The binder covers a patch of helices, loops and a short stretch of strand on a bacterial addiction module toxin of the HicA family.

Target sequence: MKLPRDVSGRDLVKALCRDWGYRQVHQVGSHIILQTDTPQSHRISIPDHSRLRLGTFSAILRAVAQAKRVSKDDLLRSL

Starting nanobody: QVQLQESGGGLVQAGGSLRLSCAASGFTVSTYQMGWYRQAPGKEREFVAWIYRLGATLYADSVKGRFTISRDNAKNTVYLQMNSLKPEDTAVYYCARLVSTGPGSTLYWGQGTQVTVSS

Co-folded model of the target and the binder:
């Protein structure tokens, strides 16, 4: 369960949209805004950086895991 | 062309079990998020169970521990095993498929199957 250190913002966006039911609703500067409606409404901002800082990546995974009621490990299998 | 066909509903006594099936055609169930919702008379359709593309599952608190969602990729079918049924589980159960489009996402529904739990 070690976090990868070379995940880009766009790779994370692709995985969240493909596997976890998010869609891109707009981009605000360097941040891509994703929305999901299942199981409940949740919106999250992903920095469009070539390499996400570890703290930012971990926080995004935690928020998504809570919203989707899955583990961080489940999310990491998608990456 | 794309169809979701629910089956397996019926009348059952409280404490009993049923297995619902959702046979899919026109797409492959393992490439989508799918699940079950239900609608009781006079109530809004509510979430029951979900299976993500990579196999993780999610349940409404009211059914957790009693219901199990699964899929059989060879039969292109999603199941809902319902155990320890209660009268409050009485509803029309709908299979649902989530399709993500560029600006949005849409749930597609089957026709529903009636589950009635008598006390």
């Amino acid at each position: 369960m070690k976090l990868p250190r070379d995940v880009s913002g766009r790779d994370l966006v692709k995985a969240l949209c493909r596997d976890w039911g998010y869609r891109q609703v707009h981009q605000v500067g360097s941040h891509i805004i994703l929305q999901t409606d299942t199981p409940q409404s949740h919106r999250i901002s992903i920095p469009d950086h070539s390499r996400l800082r570890l703290g930012t990546f971990s926080a995004i995974l935690r928020a998504v895991a809570q919203a989707k009621r899955v583990s961080k490990d489940d999310l990491l299998r998608s990456l | 062309q794309v169809q979701l066909q629910e089956s397996g509903g019926g009348l059952v006594q409280a404490g009993g079990s049923l297995r619902l099936s959702c046979a899919a055609s026109g797409f492959t169930v393992s490439t989508y998020q799918m699940g079950w919702y239900r609608q009781a008379p006079g109530k809004e359709r509510e979430f029951v169970a979900w299976i993500y593309r990579l196999g993780a599952t999610l349940y409404a608190d009211s059914v957790k521990g009693r219901f199990t969602i699964s899929r059989d990729n060879a039969k292109n079918t999603v199941y809902l095993q319902m155990n320890s049924l209660k009268p409050e589980d009485t509803a029309v159960y709908y299979c649902a498929r989530l399709v993500s489009t560029g600006p949005g996402s849409t749930l597609y529904w089957g026709q529903g199957t009636q589950v009635t739990v008598s006390s």

Residues are numbered sequentially along each chain, not by an antibody scheme. Every structure and effect described here is computed rather than measured. Each trial mutates the reference, meaning the best design so far.

## Trial 1: p.Ser100Asn

In the binder's CDR3, Ser100 only grazes target Cys17 and Tyr22. With asparagine, predicted binding rises, and the mutation enters the reference. Asn100 hydrogen-bonds to the backbone of both residues, probably because its amide reaches farther than serine's hydroxyl.

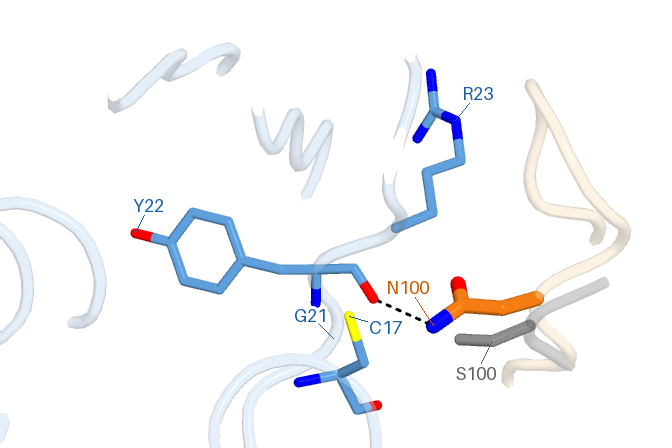
p.Ser100Asn, with the old side chain gray, the new one orange, and target Cys17, Gly21, Tyr22 and Arg23 blue. Dashes in these pictures mark polar contacts in a single prediction; the text goes by what most predictions agree on, which may be fewer bonds.

## Trial 2: p.Leu58Gln

Leu58 in CDR2 rests against target Pro39 and Arg69. Carrying glutamine, the binder is expected to attach about as firmly, so the reference stands. Gln58 keeps both contacts and hydrogen-bonds to the target's Lys68 backbone, while binder Phe47 meets Pro39. The cost of stripping water from an amide may cancel these gains.

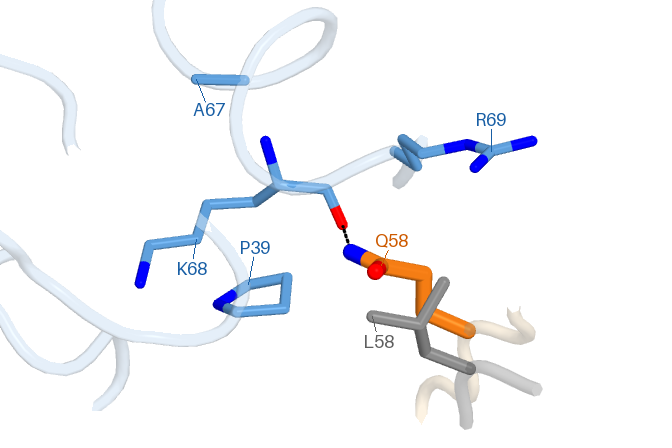
p.Leu58Gln beside target Pro39, Lys68 and Arg69.

## Trial 3: p.Tyr52Glu

Tyr52 in CDR2 lies against target Trp20, Lys68 and Val70 and hydrogen-bonds to the Lys68 backbone. With glutamate, modelled binding gets much worse. No reliable bound structure emerges; a carboxylate is presumably a poor substitute for a ring against these largely nonpolar surfaces.

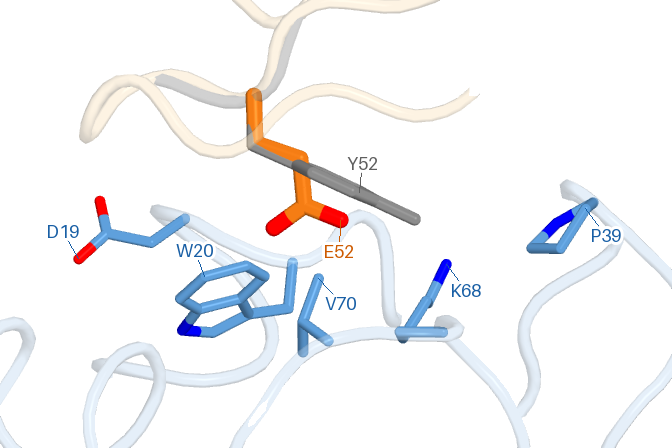
p.Tyr52Glu overlaid on the reference pose, near target Trp20, Lys68 and Val70.

## Trial 4: p.Pro103Tyr

Pro103 in CDR3 hydrogen-bonds through its backbone to target Arg23. Tyrosine brings essentially no change in predicted binding and is not kept. Tyr103 makes no lasting target contact, which suggests that the original bond contributes little.

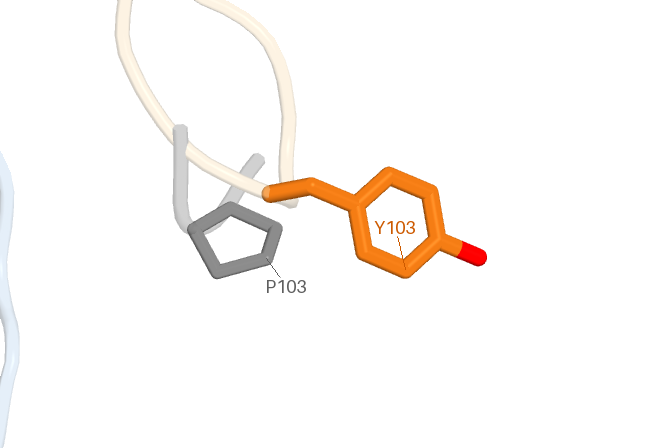
p.Pro103Tyr, with the old binder overlaid on the new pose and no target residue close enough to draw.

## Trial 5: p.Gln33Asp

Gln33 in CDR1 touches target Trp20 and hydrogen-bonds to the Asp19 backbone. With aspartate, computed binding drops. Asp33 only brushes target Asp19, Trp20 and Gly21, although binder Leu98 gains contact with target Thr38. The shorter side chain probably lacks reach, and its charge may repel Asp19.

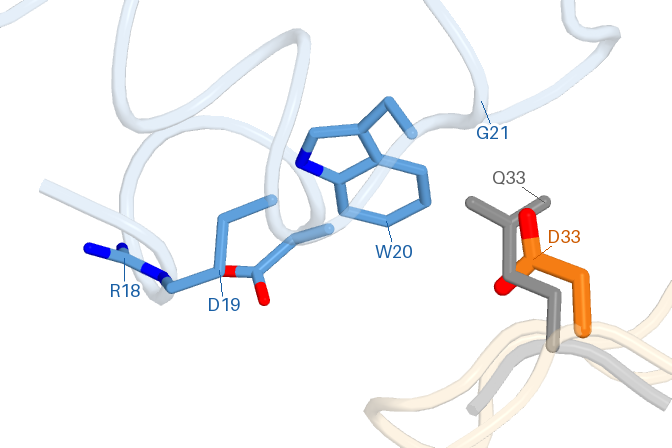
p.Gln33Asp beside target Asp19, Trp20 and Gly21.

## Trial 6: p.Leu98Lys

Leu98 in CDR3 lightly touches target Gly21 and Thr38. Carrying lysine, the binder is predicted to attach far less firmly. Its position becomes uncertain, and such faint contacts do not explain the loss. Burying a charge at the base of CDR3 is one possible cause.

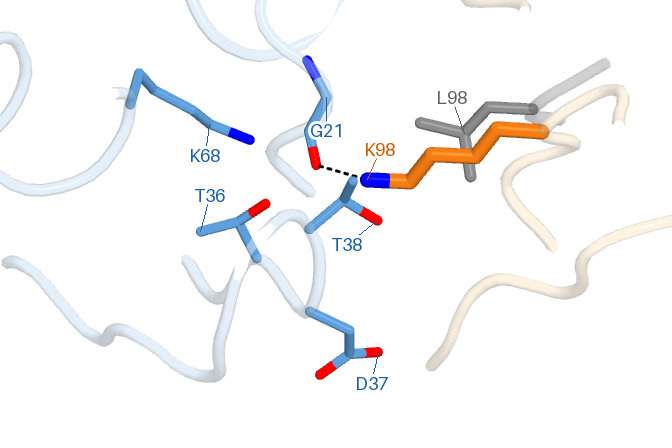
p.Leu98Lys near target Gly21, Asp37, Thr38 and Lys68.

## Trial 7: p.Tyr52Gly

This mutation removes the binder ring that meets target Trp20, Lys68 and Val70. Predicted binding gets far worse, and the complex cannot be modelled with confidence. Glycine likely leaves a gap and may also loosen CDR2.

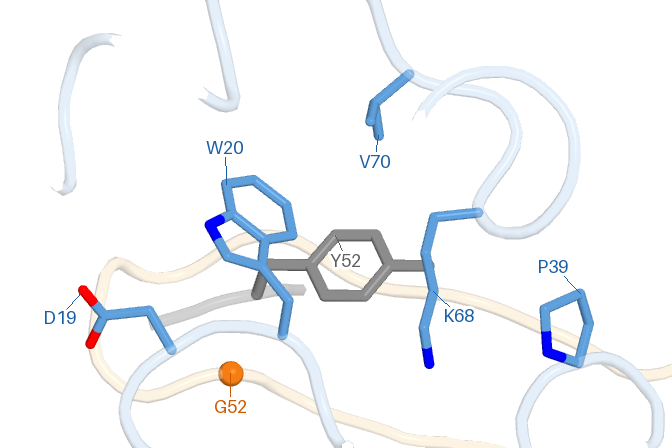
p.Tyr52Gly among target Trp20, Lys68 and Val70.

## Trial 8: p.Leu54Phe

Leu54 in CDR2 sits against target Asp19 and Ser78. Phenylalanine makes a much worse predicted binder, with no dependable placement on the target. The broad, rigid ring may not fit where leucine does.

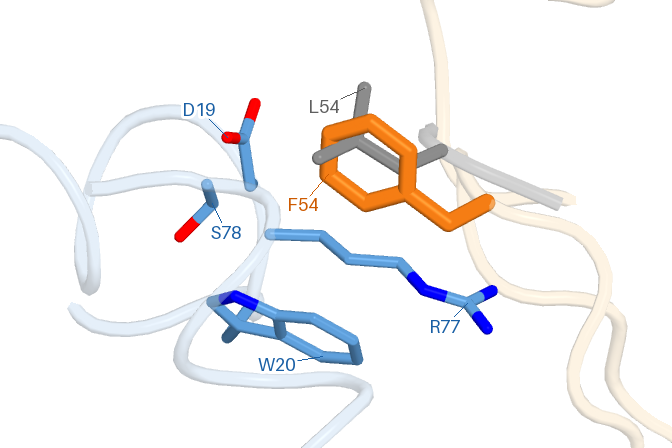
p.Leu54Phe near target Asp19, Arg77 and Ser78.

## Trial 9: p.Tyr52Ala

Alanine leaves only a methyl group where binder Tyr52 contacts target Trp20, Lys68 and Val70. Modelled binding drops sharply, and no convincing pose results. Alanine lacks glycine's flexibility, so loss of the tyrosine side chain is the likelier common cause.

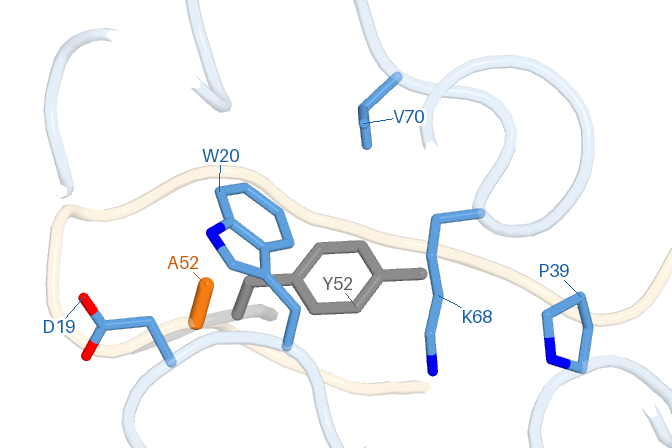
p.Tyr52Ala facing target Trp20, Lys68 and Val70.

## Trial 10: p.Gln33Ile

Binder Gln33, which touches target Trp20, gives up the amide that bonds to the Asp19 backbone. Carrying isoleucine, the binder is expected to attach more firmly, and Ile33 joins Asn100 in the reference.

Ile33 packs against both target residues. Elsewhere, binder Phe47 and Trp50 reach target Thr38 and binder Asn100 settles against target Cys17, while binder Leu54 leaves Asp19. Nonpolar packing beside Trp20 seems worth more than the hydrogen bond, consistent with aspartate's poor showing.

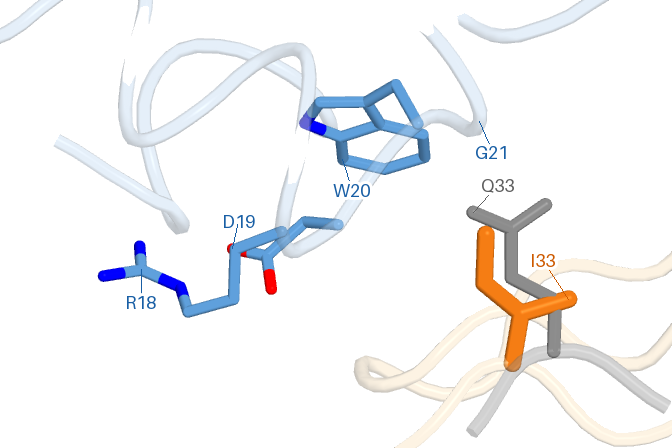
p.Gln33Ile beside target Asp19 and Trp20.

## Trial 11: p.Ala56Tyr

Ala56 in CDR2 just skims target Val70 and Asp74. With tyrosine, computed binding gets much worse.

Tyr56 contacts target Trp20 and Asp74 and hydrogen-bonds to Asp74 and Arg77. Binder Tyr37 and Phe47 also gain contacts with target Thr38 and Pro39, respectively. However, binder Tyr52 loses its packing on target Lys68 and Val70, as does binder Arg53 on target Asp19. The added ring apparently displaces contacts more valuable than its own.

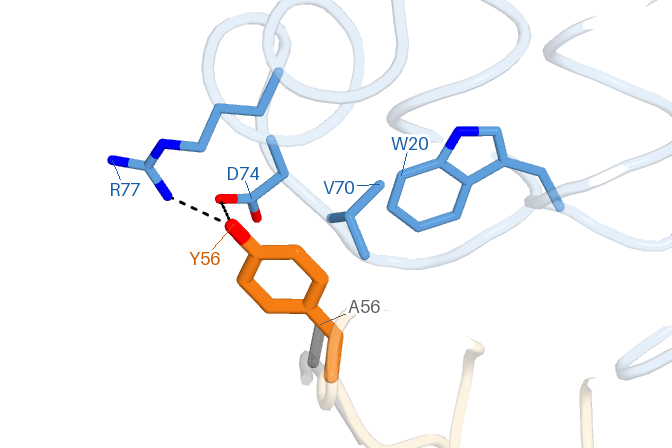
p.Ala56Tyr among target Trp20, Val70, Asp74 and Arg77.

## Trial 12: p.Tyr52Leu

A branched hydrocarbon replaces the binder's aromatic contact with target Trp20, Lys68 and Val70. The result is a far worse predicted binder, without a trustworthy pose. Hydrophobicity alone seems insufficient: the site probably needs the flat ring, its hydroxyl, or both.

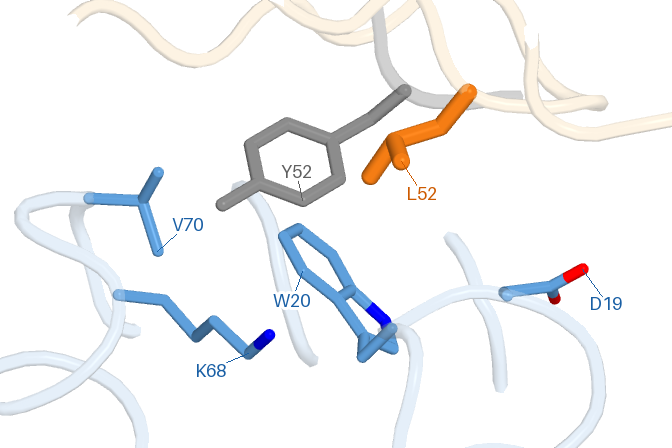
p.Tyr52Leu near target Trp20, Lys68 and Val70.

## Trial 13: p.Asn100Ile/p.Gly104Thr

In CDR3, Asn100 hydrogen-bonds to the backbone of target Cys17 and Tyr22 and leans on Cys17, while Gly104 has no stable target contact. With both mutations, predicted binding rises, and the pair enters the reference.

Ile100 lies along target Gly21, Tyr22 and Arg23, and Thr104 grazes Arg23. Broader packing may outweigh the lost hydrogen bonds, but neither mutation is tested alone, so neither can take the credit.

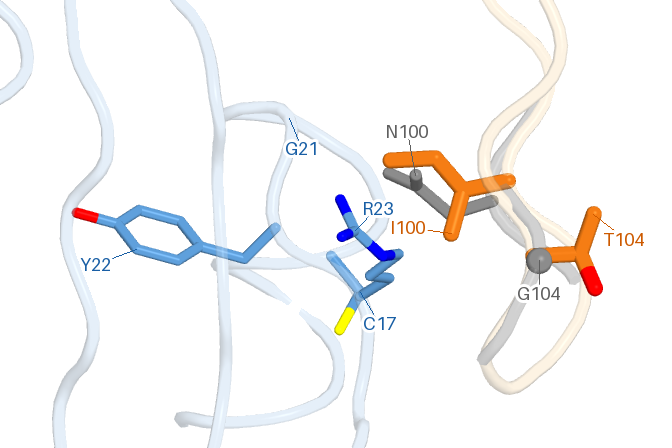
p.Asn100Ile/p.Gly104Thr with target Cys17, Gly21, Tyr22 and Arg23.

## Trial 14: p.Leu58Gln/p.Gly102Leu

Binder Leu58 contacts target Pro39 and Arg69, and Gly102 in CDR3 brushes target Arg23 and Gln24. Carrying both mutations, the binder is expected to attach with about equal firmness, and neither is kept.

Gln58 adds target Lys68 to leucine's contacts, and Leu102 meets Arg23. Binder Tyr37 and Trp50 hydrogen-bond to target Thr38, which binder Phe47 leaves for Pro39. Meanwhile, binder Tyr52 loses its bond to the Lys68 backbone, and binder Ile100 leaves target Tyr22. Gains and losses appear to balance.

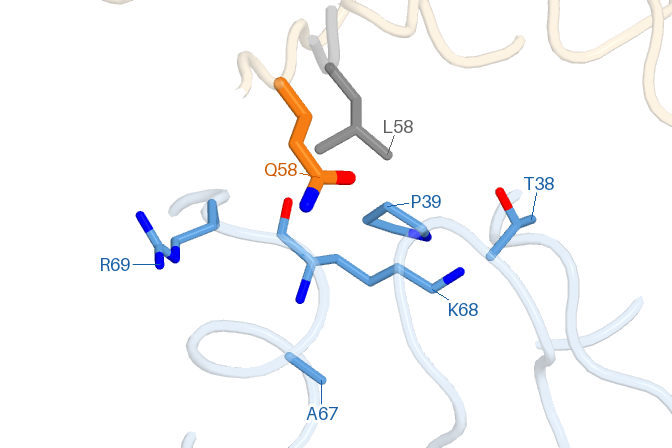
p.Leu58Gln near target Thr38, Pro39, Lys68 and Arg69.

## Trial 15: p.Gly102Leu

Binder Gly102, in faint contact with target Arg23 and Gln24, now changes alone. Modelled binding gets worse.

Leu102 again meets Arg23, and binder Ser105 hydrogen-bonds to target Asp37. However, the salt bridge from binder Asp61 to target Arg69 disappears, and binder Phe47 and Ile100 lose target Thr38 and Tyr22, respectively. Leucine may shift how the binder sits, a cost that Gln58 seems to offset in the previous trial.

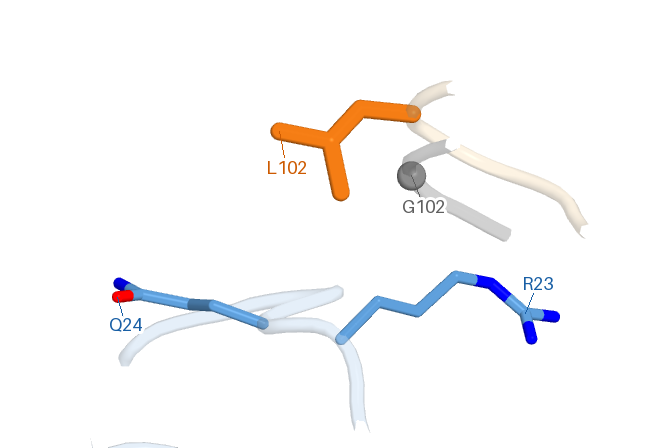
p.Gly102Leu near target Arg23 and Gln24, with the old binder overlaid on the new pose.

## Trial 16: p.Arg53Asp

Arg53 in CDR2 lies against target Arg18, despite their like charges, and both touches and forms a salt bridge with target Asp19. Aspartate makes a much worse predicted binder, whose pose is unresolved. It probably turns attraction to Asp19 into repulsion, which nearby Arg18 does not make up for.

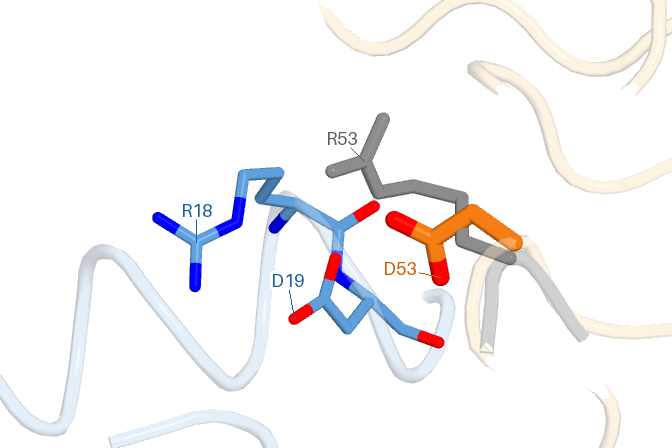
p.Arg53Asp overlaid on the reference pose, beside target Arg18 and Asp19.

## What the predictions favor

The best design, from trial 13, carries p.Gln33Ile/p.Ser100Ile/p.Gly104Thr. It has a confidently modelled interface and is predicted to bind far better than the starting nanobody.

Final sequence: QVQLQESGGGLVQAGGSLRLSCAASGFTVSTYIMGWYRQAPGKEREFVAWIYRLGATLYADSVKGRFTISRDNAKNTVYLQMNSLKPEDTAVYYCARLVITGPTSTLYWGQGTQVTVSS

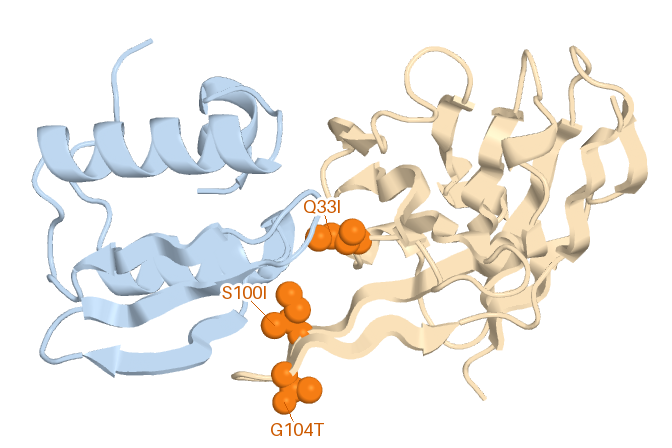
The final complex, with the target pale blue, the binder pale orange and the mutated side chains as orange spheres.

The predictions favor a binder that covers target Trp20 with tyrosine at position 52 and a nonpolar side chain such as isoleucine at 33, while Arg53 pairs with target Asp19. They also favor Ile100, tested only with Thr104, along target Gly21 to Arg23. Around this core, binder Phe47 and Trp50 meet target Thr38, and binder Asp61 pairs with target Arg69. Binder position 58 tolerates glutamine, and 103 tolerates tyrosine.

On the binder, the predictions argue against replacing Tyr52, placing aspartate at 33 or 53, lysine at 98 or aromatic bulk at 54 or 56, and introducing Leu102 alone. New contacts appear to offer little when they disturb the core.